# Minibinder variants against the Inhibitor I9 domain of SBT3.18

The target was the Inhibitor I9 domain of subtilisin-like protease SBT3.18 from Arabidopsis thaliana.

Target sequence: VYVVYLGANRLKNAALASSHHLHLLSKVFTSKDDAEQSMLYSYNNGFLGFSAKLNSTQAASLAKLNQVITVFKSKSLKLH

Starting binder, the first template: MSKKEEKILMEEIIYQLEKFISRLENMLRNQADLLSKKARKFLKAVEQYRRDKAAGKYKTNLDKMKALTKILKMRQEVLKELEERGYYELVEAQ

Predicted starting complex, target first:
């Protein structure tokens, strides 16, 4: 599981945050359905970011986006 | 997500941000030809962060994340500058 950290500033509209995270994910999947199913958590309380099931190539592609502060494989988030 | 799980995740993010900052800091300190006005500003910000952290300035994980994020944005500017100067392999290693 990878964490995509977008920053310490939250968006005022939580629905926009979740939609934005899915939009970013869609850039590294060929299908919107696959992107939606990859997302585990969307964060907009305290900080902005999301977690998703990605391979290393997809994570590297996300890391190149200007909006993305960092991407890393999380040791604390488990598939359950 | 539980409050405990959120705290652990925030600590994990902080660790990663500090690691990236330290990696660029070490490179800049070991190769004087890389230094620029932006690179020196970045280094001063890292030193100030460490002093503030040691002094107990950061009361919450979010406070640390806000400070580190500003430094990470400075890091991005330094890396962009180094890439423009032709240091492609050094930038890729970061």
């Amino acid at each position: 599981v990878y964490v995509v950290y977008l920053g310490a500033n939250r968006l005022k509209n939580a629905a926009l945050a979740s939609s934005h995270h899915l939009h970013l994910l869609s850039k590294v999947f060929t299908s919107k359905d696959d992107a939606e199913q990859s997302m585990l958590y969307s964060y907009n309380n305290g900080f902005l970011g999301f977690s998703a099931k990605l391979n290393s190539t997809q994570a590297a592609s996300l890391a190149k986006l200007n909006q993305v502060i960092t991407v890393f494989k999380s040791k604390s988030l488990k598939l359950h | 997500m539980s409050k405990k799980e959120e705290k652990i995740l925030m600590e994990e993010i902080i660790y990663q941000l500090e690691k990236f900052i330290s990696r660029l800091e070490n490179m800049l300190r070991n190769q004087a030809d890389l230094l620029s006005k932006k690179a020196r500003k970045f280094l001063k910000a890292v030193e100030q962060y460490r002093r503030d952290k040691a002094a107990g300035k950061y009361k919450t994980n979010l406070d640390k994340m806000k400070a580190l994020t500003k430094i990470l944005k400075m890091r991005q500017e330094v890396l962009k500058e180094l890439e423009e100067r032709g240091y492609y392999e050094l930038v890729e290693a970061q």

All structures and effects described here were computed, not measured in the lab.

## M65->L

The M65->L variant was predicted to leave the binder slightly less able to bind the target. From helix 3, the methionine had rested against target Y5 and F47. Leucine only grazed those rings and target A8, and binder T69 lost its contact with target I69. Leucine is also hydrophobic, so its shorter, branched shape was the likely problem. The template kept M65.

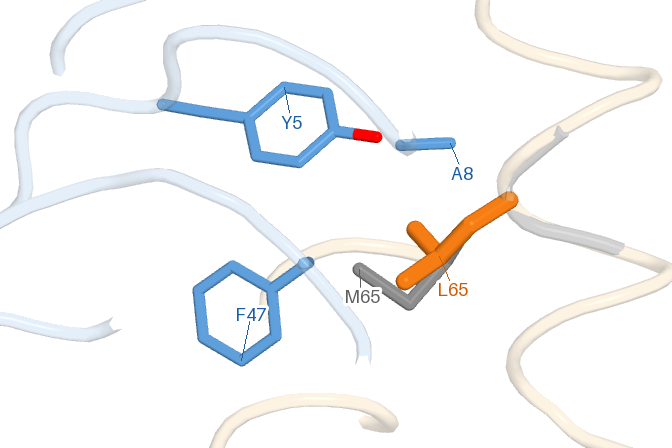
Binder edit M65->L beside target Y5, A8 and F47, with the old side chain in gray, the new one in orange and target residues in blue. Dashes in these pictures mark polar contacts in a single prediction; the description keeps to bonds found in a majority of the models.

## E6->L

In this binder, E6->L boosted predicted binding. The glutamate on helix 1 had only brushed target N45, whereas leucine settled against both N45 and F47 in a target loop. A nonpolar side chain plausibly suited the phenylalanine ring better than a carboxylate did, even though binder L9 gave up its own contact with that ring. This variant became the template.

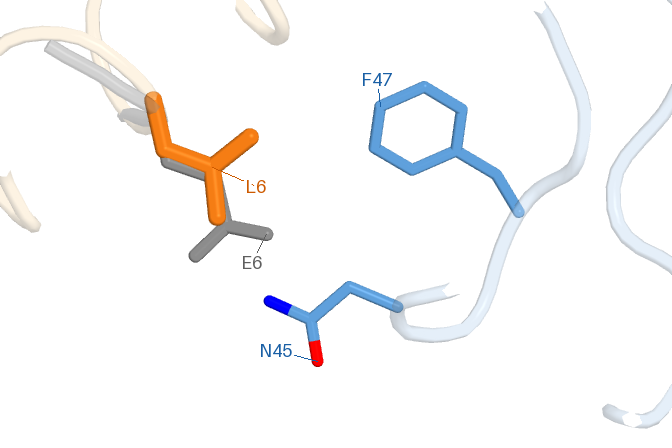
Binder edit E6->L with target N45 and F47.

## L17->R

L17->R on the binder sent modelled binding far below the template's. The leucine, on helix 1, had lain against Y5 and T70 in the target's strands. The arginine variant could not be placed reliably, so there were no new contacts to interpret. Burying a long, charged side chain at a packed site was probably too costly. L17 stayed.

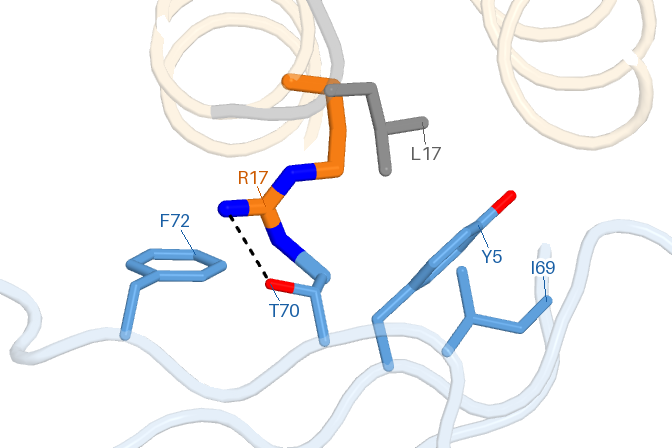
Binder edit L17->R with target Y5, I69, T70 and F72.

## E12->H

The E12->H variant was expected to bind less well than the template. On helix 1, glutamate had leaned on target F72 and S74 while hydrogen bonding to S74, S76 and the backbone of K75. Histidine kept the packing and the S76 bond but lost the other bonds, which may explain the drop. Elsewhere, binder Q76 gained a bond to the backbone of target I69, and binder L17 left target T70. The edit was dropped.

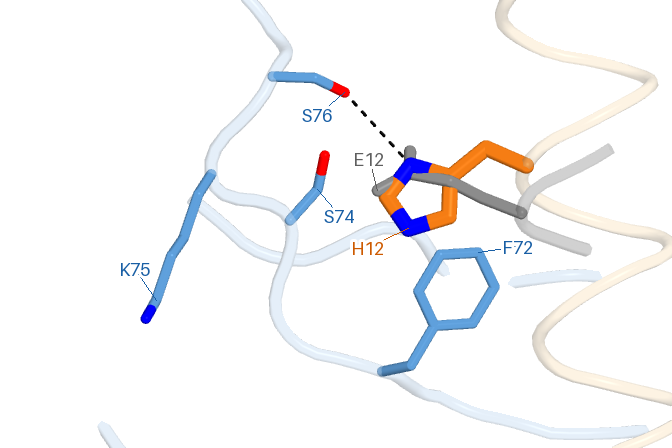
Binder edit E12->H with target F72, S74, K75 and S76.

## L6->A

L6->A reduced computed binding. Where leucine had covered target N45 and F47, alanine made no lasting contact, presumably because a methyl group could not reach. Binder L9 regained target F47 and binder L62 picked up target A8, but binder F20 came away from target T70. The template retained L6.

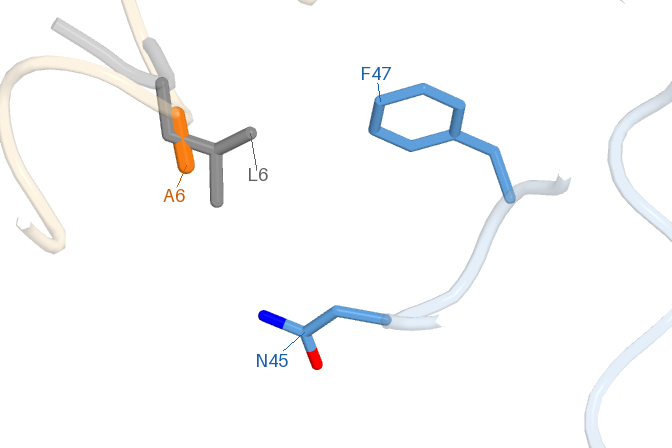
Binder edit L6->A with target N45 and F47.

## E12->W

With E12->W on the binder, predicted binding was down against the template. Tryptophan spread over target V3, F72, K73 and S74 but made none of glutamate's hydrogen bonds. Binder E5 and L9 gained contacts with target H80 and F47, respectively, while binder M1, L17 and L62 lost theirs with target Y41, T70 and G46. The extra nonpolar surface apparently did not repay these losses, and E12 stayed.

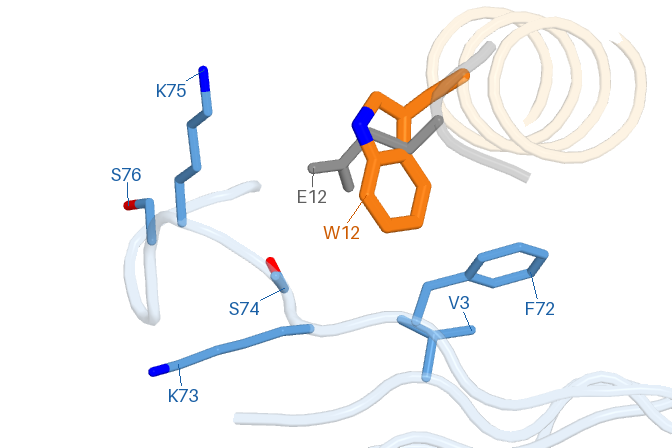
Binder edit E12->W with target V3, F72, K73, S74, K75 and S76.

## M65->F

The M65->F variant was modelled as less able to bind the target. Phenylalanine kept methionine's contacts with target Y5 and F47 and added A8 and G46. Binder I13, F20 and Q76 also gained contacts, but binder L6, L17 and L62 separated from target F47, T70 and G46, respectively. The rigid ring may have displaced its neighbours. Taken with the leucine result, this suggested that the site suited methionine's flexible reach, which the template kept.

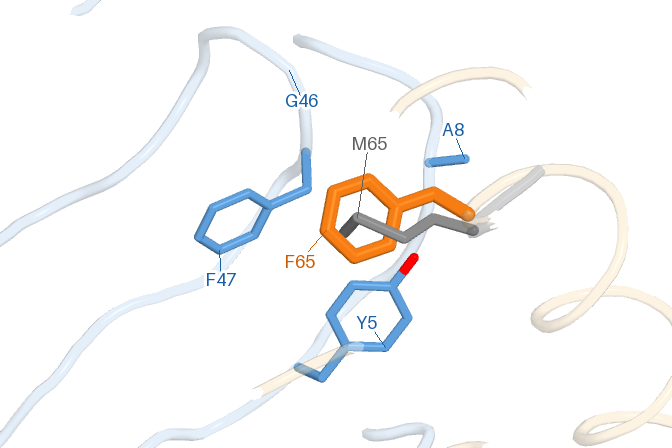
Binder edit M65->F with target Y5, A8, G46 and F47.

## Q76->K

In this binder, Q76->K strengthened predicted binding. The glutamine on helix 3 had skimmed target N66, V68 and I69. Lysine instead hydrogen bonded to the backbone of target A63, L65 and V68, where a helix gives way to a loop. Carbonyl oxygens are often left exposed at the end of a helix, and they likely made a good site for the ammonium group. This variant became the template.

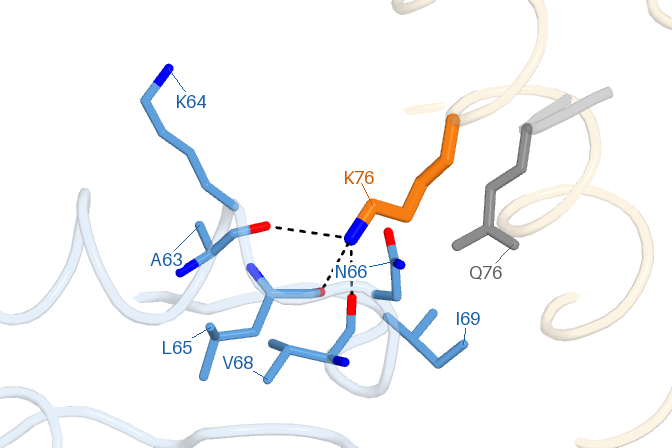
Binder edit Q76->K with target A63, K64, L65, N66, V68 and I69.

## T69->D

T69->D on the binder put computed binding below the template's. Threonine, on helix 3, had hydrogen bonded to target Y5 and touched target I69. Aspartate kept that bond, traded I69 for packing against target Y5 and G7, and bonded to the backbone of target A8, a residue that binder L62 now also reached. These contacts did not explain the decline, though stripping water from a carboxylate could have been a hidden cost. The template was unchanged.

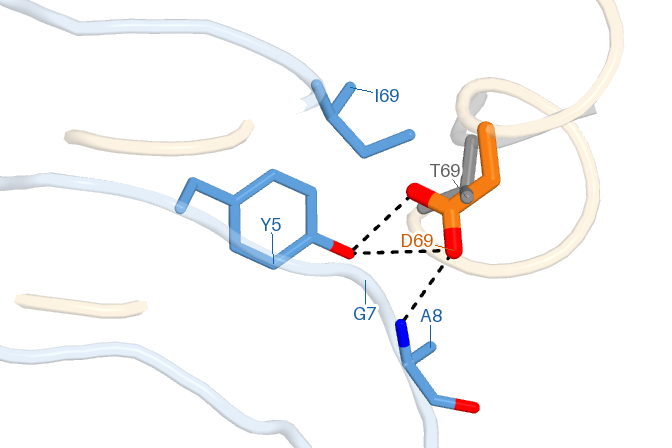
Binder edit T69->D with target Y5, G7, A8 and I69.

## I8->E, F20->K, T69->D and L72->A

The variant combining I8->E, F20->K, T69->D and L72->A was predicted to bind better than the template. On helix 1, F20 had rested on target T70, whereas K20 hydrogen bonded to it and to the backbone of target V71. Binder position 8 lost a faint contact with target S76. On helix 3, D69 again engaged target Y5, G7 and A8, while A72 kept only a trace of leucine's contact with target I69. Binder L9 gained target F47, and binder L62 gained target A8.

No single edit could take the credit. Since T69->D alone had fared worse, the other edits either outweighed it or changed its surroundings. All four went into the new template.

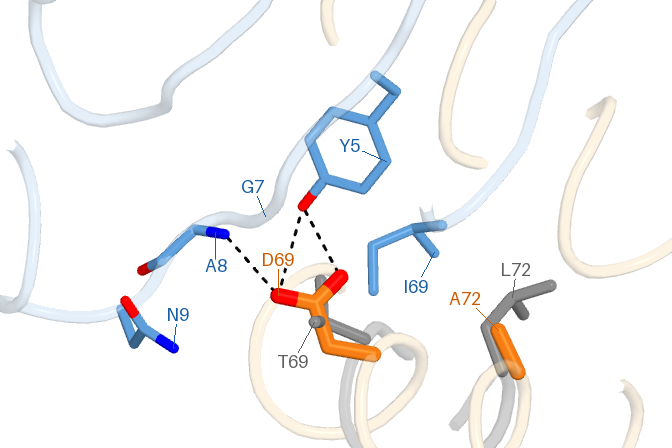
Binder edits T69->D and L72->A with target Y5, G7, A8, N9 and I69.

## L17->I, Q31->N, K41->A and Y88->H

Together, L17->I, Q31->N, K41->A and Y88->H did not appreciably alter predicted binding. Isoleucine met target Y5 and T70 as leucine had, consistent with a site that accepts aliphatic side chains of this size. The other positions, in a loop, helix 2 and helix 4, stayed clear of the target. Binder M1 and E5 reached target L79, and a salt bridge formed between binder E8 and target K78 as another broke between binder E83 and target K64. None of the edits was kept.

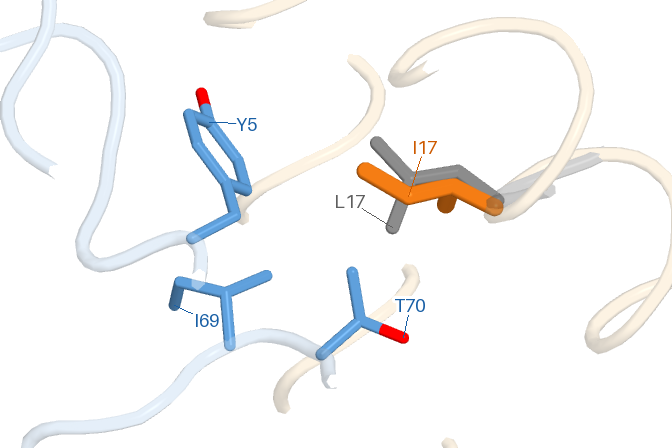
Binder edit L17->I with target Y5, I69 and T70.

## L6->E

L6->E on the binder left modelled binding about flat against the template. Leucine had been lying against target F47, while glutamate only grazed N45 and F47, and binder L9 added a contact with target L79. Leucine's earlier advantage thus seemed to depend on context, perhaps because binder L9 also covered F47 in this template. L6 remained.

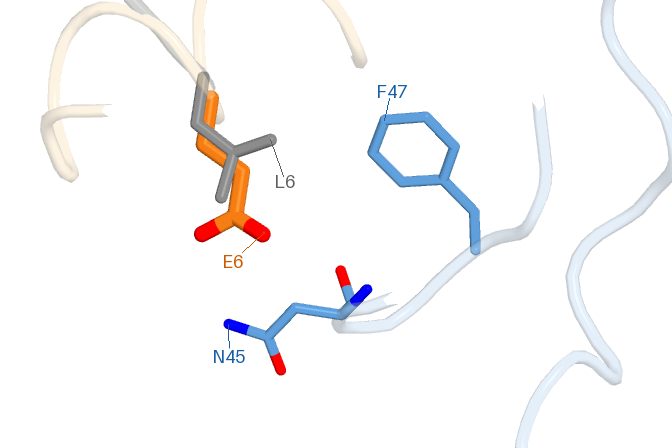
Binder edit L6->E with target N45 and F47.

## M1->P, M10->E, D33->E and I71->V

The variant with M1->P, M10->E, D33->E and I71->V was expected to be about as able to bind as the template. At the binder's N-terminus, proline touched target Y41 instead of Y43. On helix 1, E10 preserved methionine's contact with target F47, possibly through its methylene groups. Binder positions 33, in a loop, and 71, on helix 3, stayed off the interface.

Binder L6 shifted from target F47 to Y43, binder L62 shifted from target A8 to F47, and binder K66 came near the like charge of target R10. The edits were not carried forward.

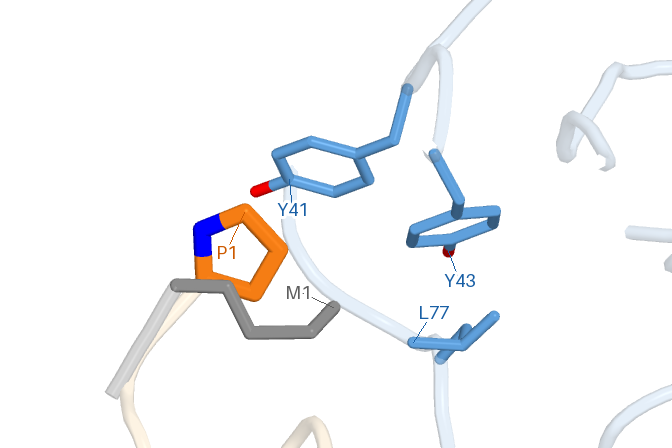
Binder edit M1->P with target Y41, Y43 and L77.

## I13->W

In this binder, I13->W sharply reduced predicted binding. The isoleucine on helix 1 had nestled among target Y5, F47 and F72. No dependable arrangement of the complex emerged with tryptophan, most likely because those aromatic rings left too little room for an indole. I13 stayed.

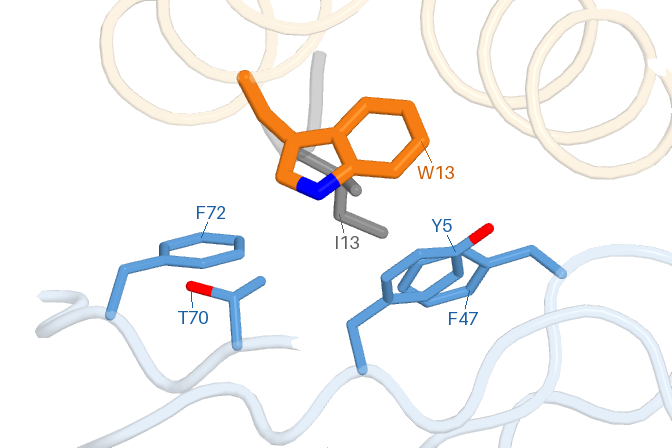
Binder edit I13->W with target Y5, F47, T70 and F72.

## L62->I

With L62->I, computed binding was roughly level with the template's. On helix 3, leucine had touched target A8 and G46, whereas isoleucine touched G46 and F47. The salt bridge from binder E83 to target K64 disappeared. Either aliphatic shape seemed adequate against these target loops, and the template kept L62.

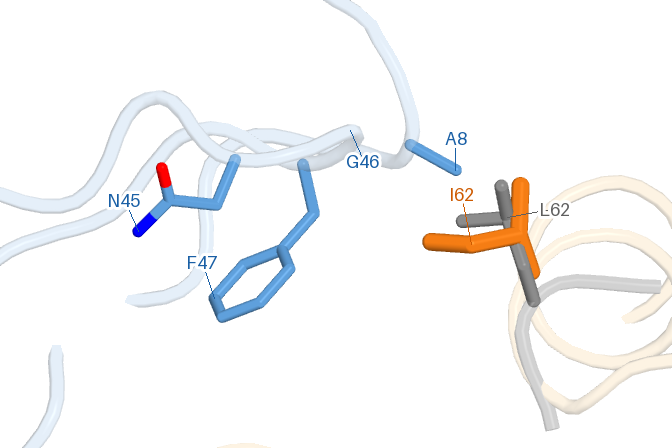
Binder edit L62->I with target A8, N45, G46 and F47.

## K76->W

The K76->W variant was predicted to be slightly less able to bind. Lysine's bonds to the backbone of target A63, L65 and V68 vanished, and tryptophan found no stable partner. Binder K20 also lost its bond to target V71. New contacts, including a bond from binder E12 to the backbone of target S76, may have softened the loss. K76 was retained.

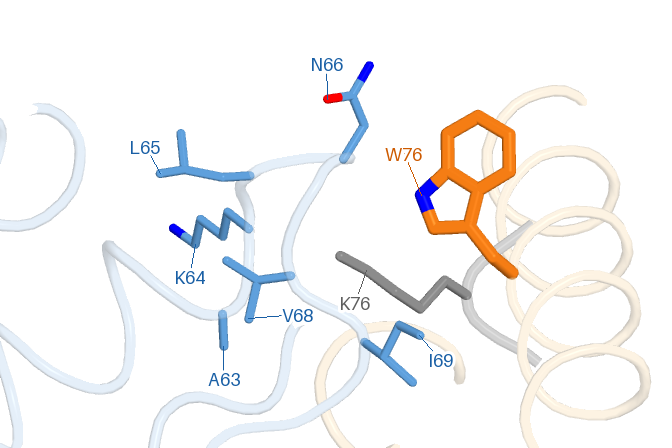
Binder edit K76->W with target A63, K64, L65, N66, V68 and I69.

## E12->G, L17->V, A72->R and K76->L

Combining E12->G, L17->V, A72->R and K76->L greatly reduced modelled binding. On helix 1, G12 scarcely reached target F72, and V17 held target Y5 but lost T70. On helix 3, L76 gave up lysine's backbone bonds and merely brushed target N66. Binder R72 did lie against target I69 and bond to the backbone of N66 and V68, but binder K20 lost its bonds to target T70 and V71. Losses on both helices probably added up, although no edit could be blamed alone. The variant was set aside.

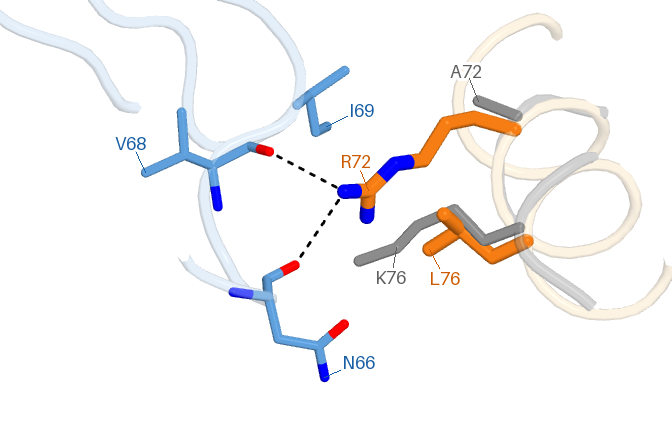
Binder edits K76->L and A72->R with target N66, V68 and I69, the old binder laid onto the new pose.

## Q16->Y

Q16->Y on the binder left predicted binding about flat against the template. From helix 1, tyrosine lay against target F72 as glutamine had, so the ring apparently added little. Elsewhere, binder D69 shifted from target G7 to I69, binder K73 came away from target I69, and the salt bridge between binder E83 and target K64 was lost. The template kept Q16.

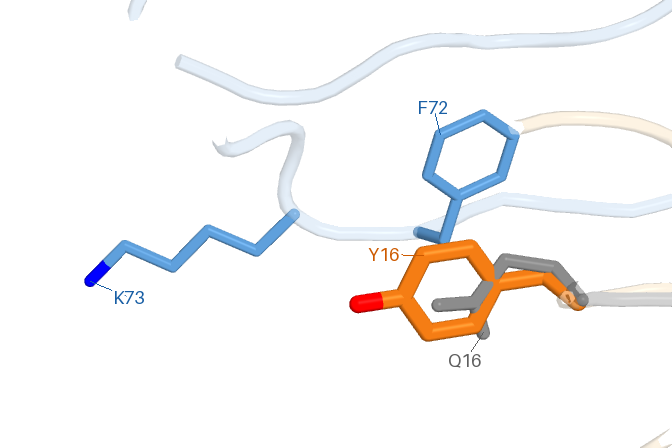
Binder edit Q16->Y with target F72 and K73.

## The final design and what the predictions favor

The best design overall was the template carrying E6->L, I8->E, F20->K, T69->D, L72->A and Q76->K. It was predicted to bind far better than the start, with a confidently modelled interface.

Final sequence: MSKKELKELMEEIIYQLEKKISRLENMLRNQADLLSKKARKFLKAVEQYRRDKAAGKYKTNLDKMKALDKIAKMRKEVLKELEERGYYELVEAQ

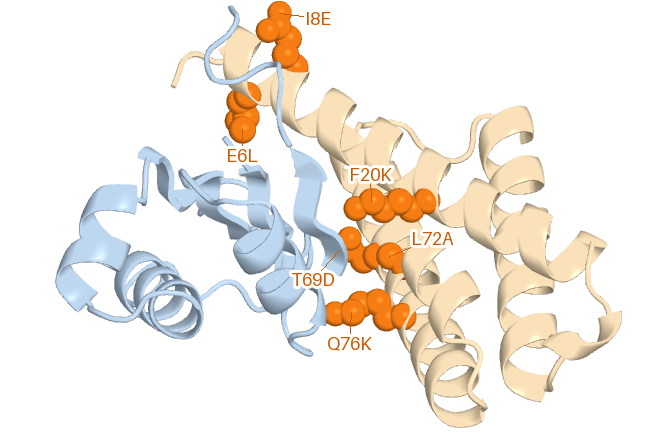
The whole final complex, with the target in pale blue, the binder in pale orange and side chains that differ from the start as orange spheres.

The predictions favor a closely fitted hydrophobic core over target Y5, F47 and F72. On the binder, that means isoleucine at 13, leucine or isoleucine at 17 and methionine at 65, supported by L9. The rim appears more forgiving: position 62 accepted isoleucine, position 16 accepted tyrosine, and leucine at 6 helped in one template but mattered little in a later one.

Around that core, they favor polar side chains that reach the target's backbone, most clearly lysine at binder position 76. Binder K20 and D69 made such bonds too, but were favored only as part of a group with E8 and A72. At binder position 12, glutamate beat histidine and tryptophan, although its hydrogen bonds were absent from the final model.

The predictions argue against a bulky ring at binder position 13, arginine at 17, and aromatic replacements at 12, 65 or 76, even where the larger side chain touches more of the target.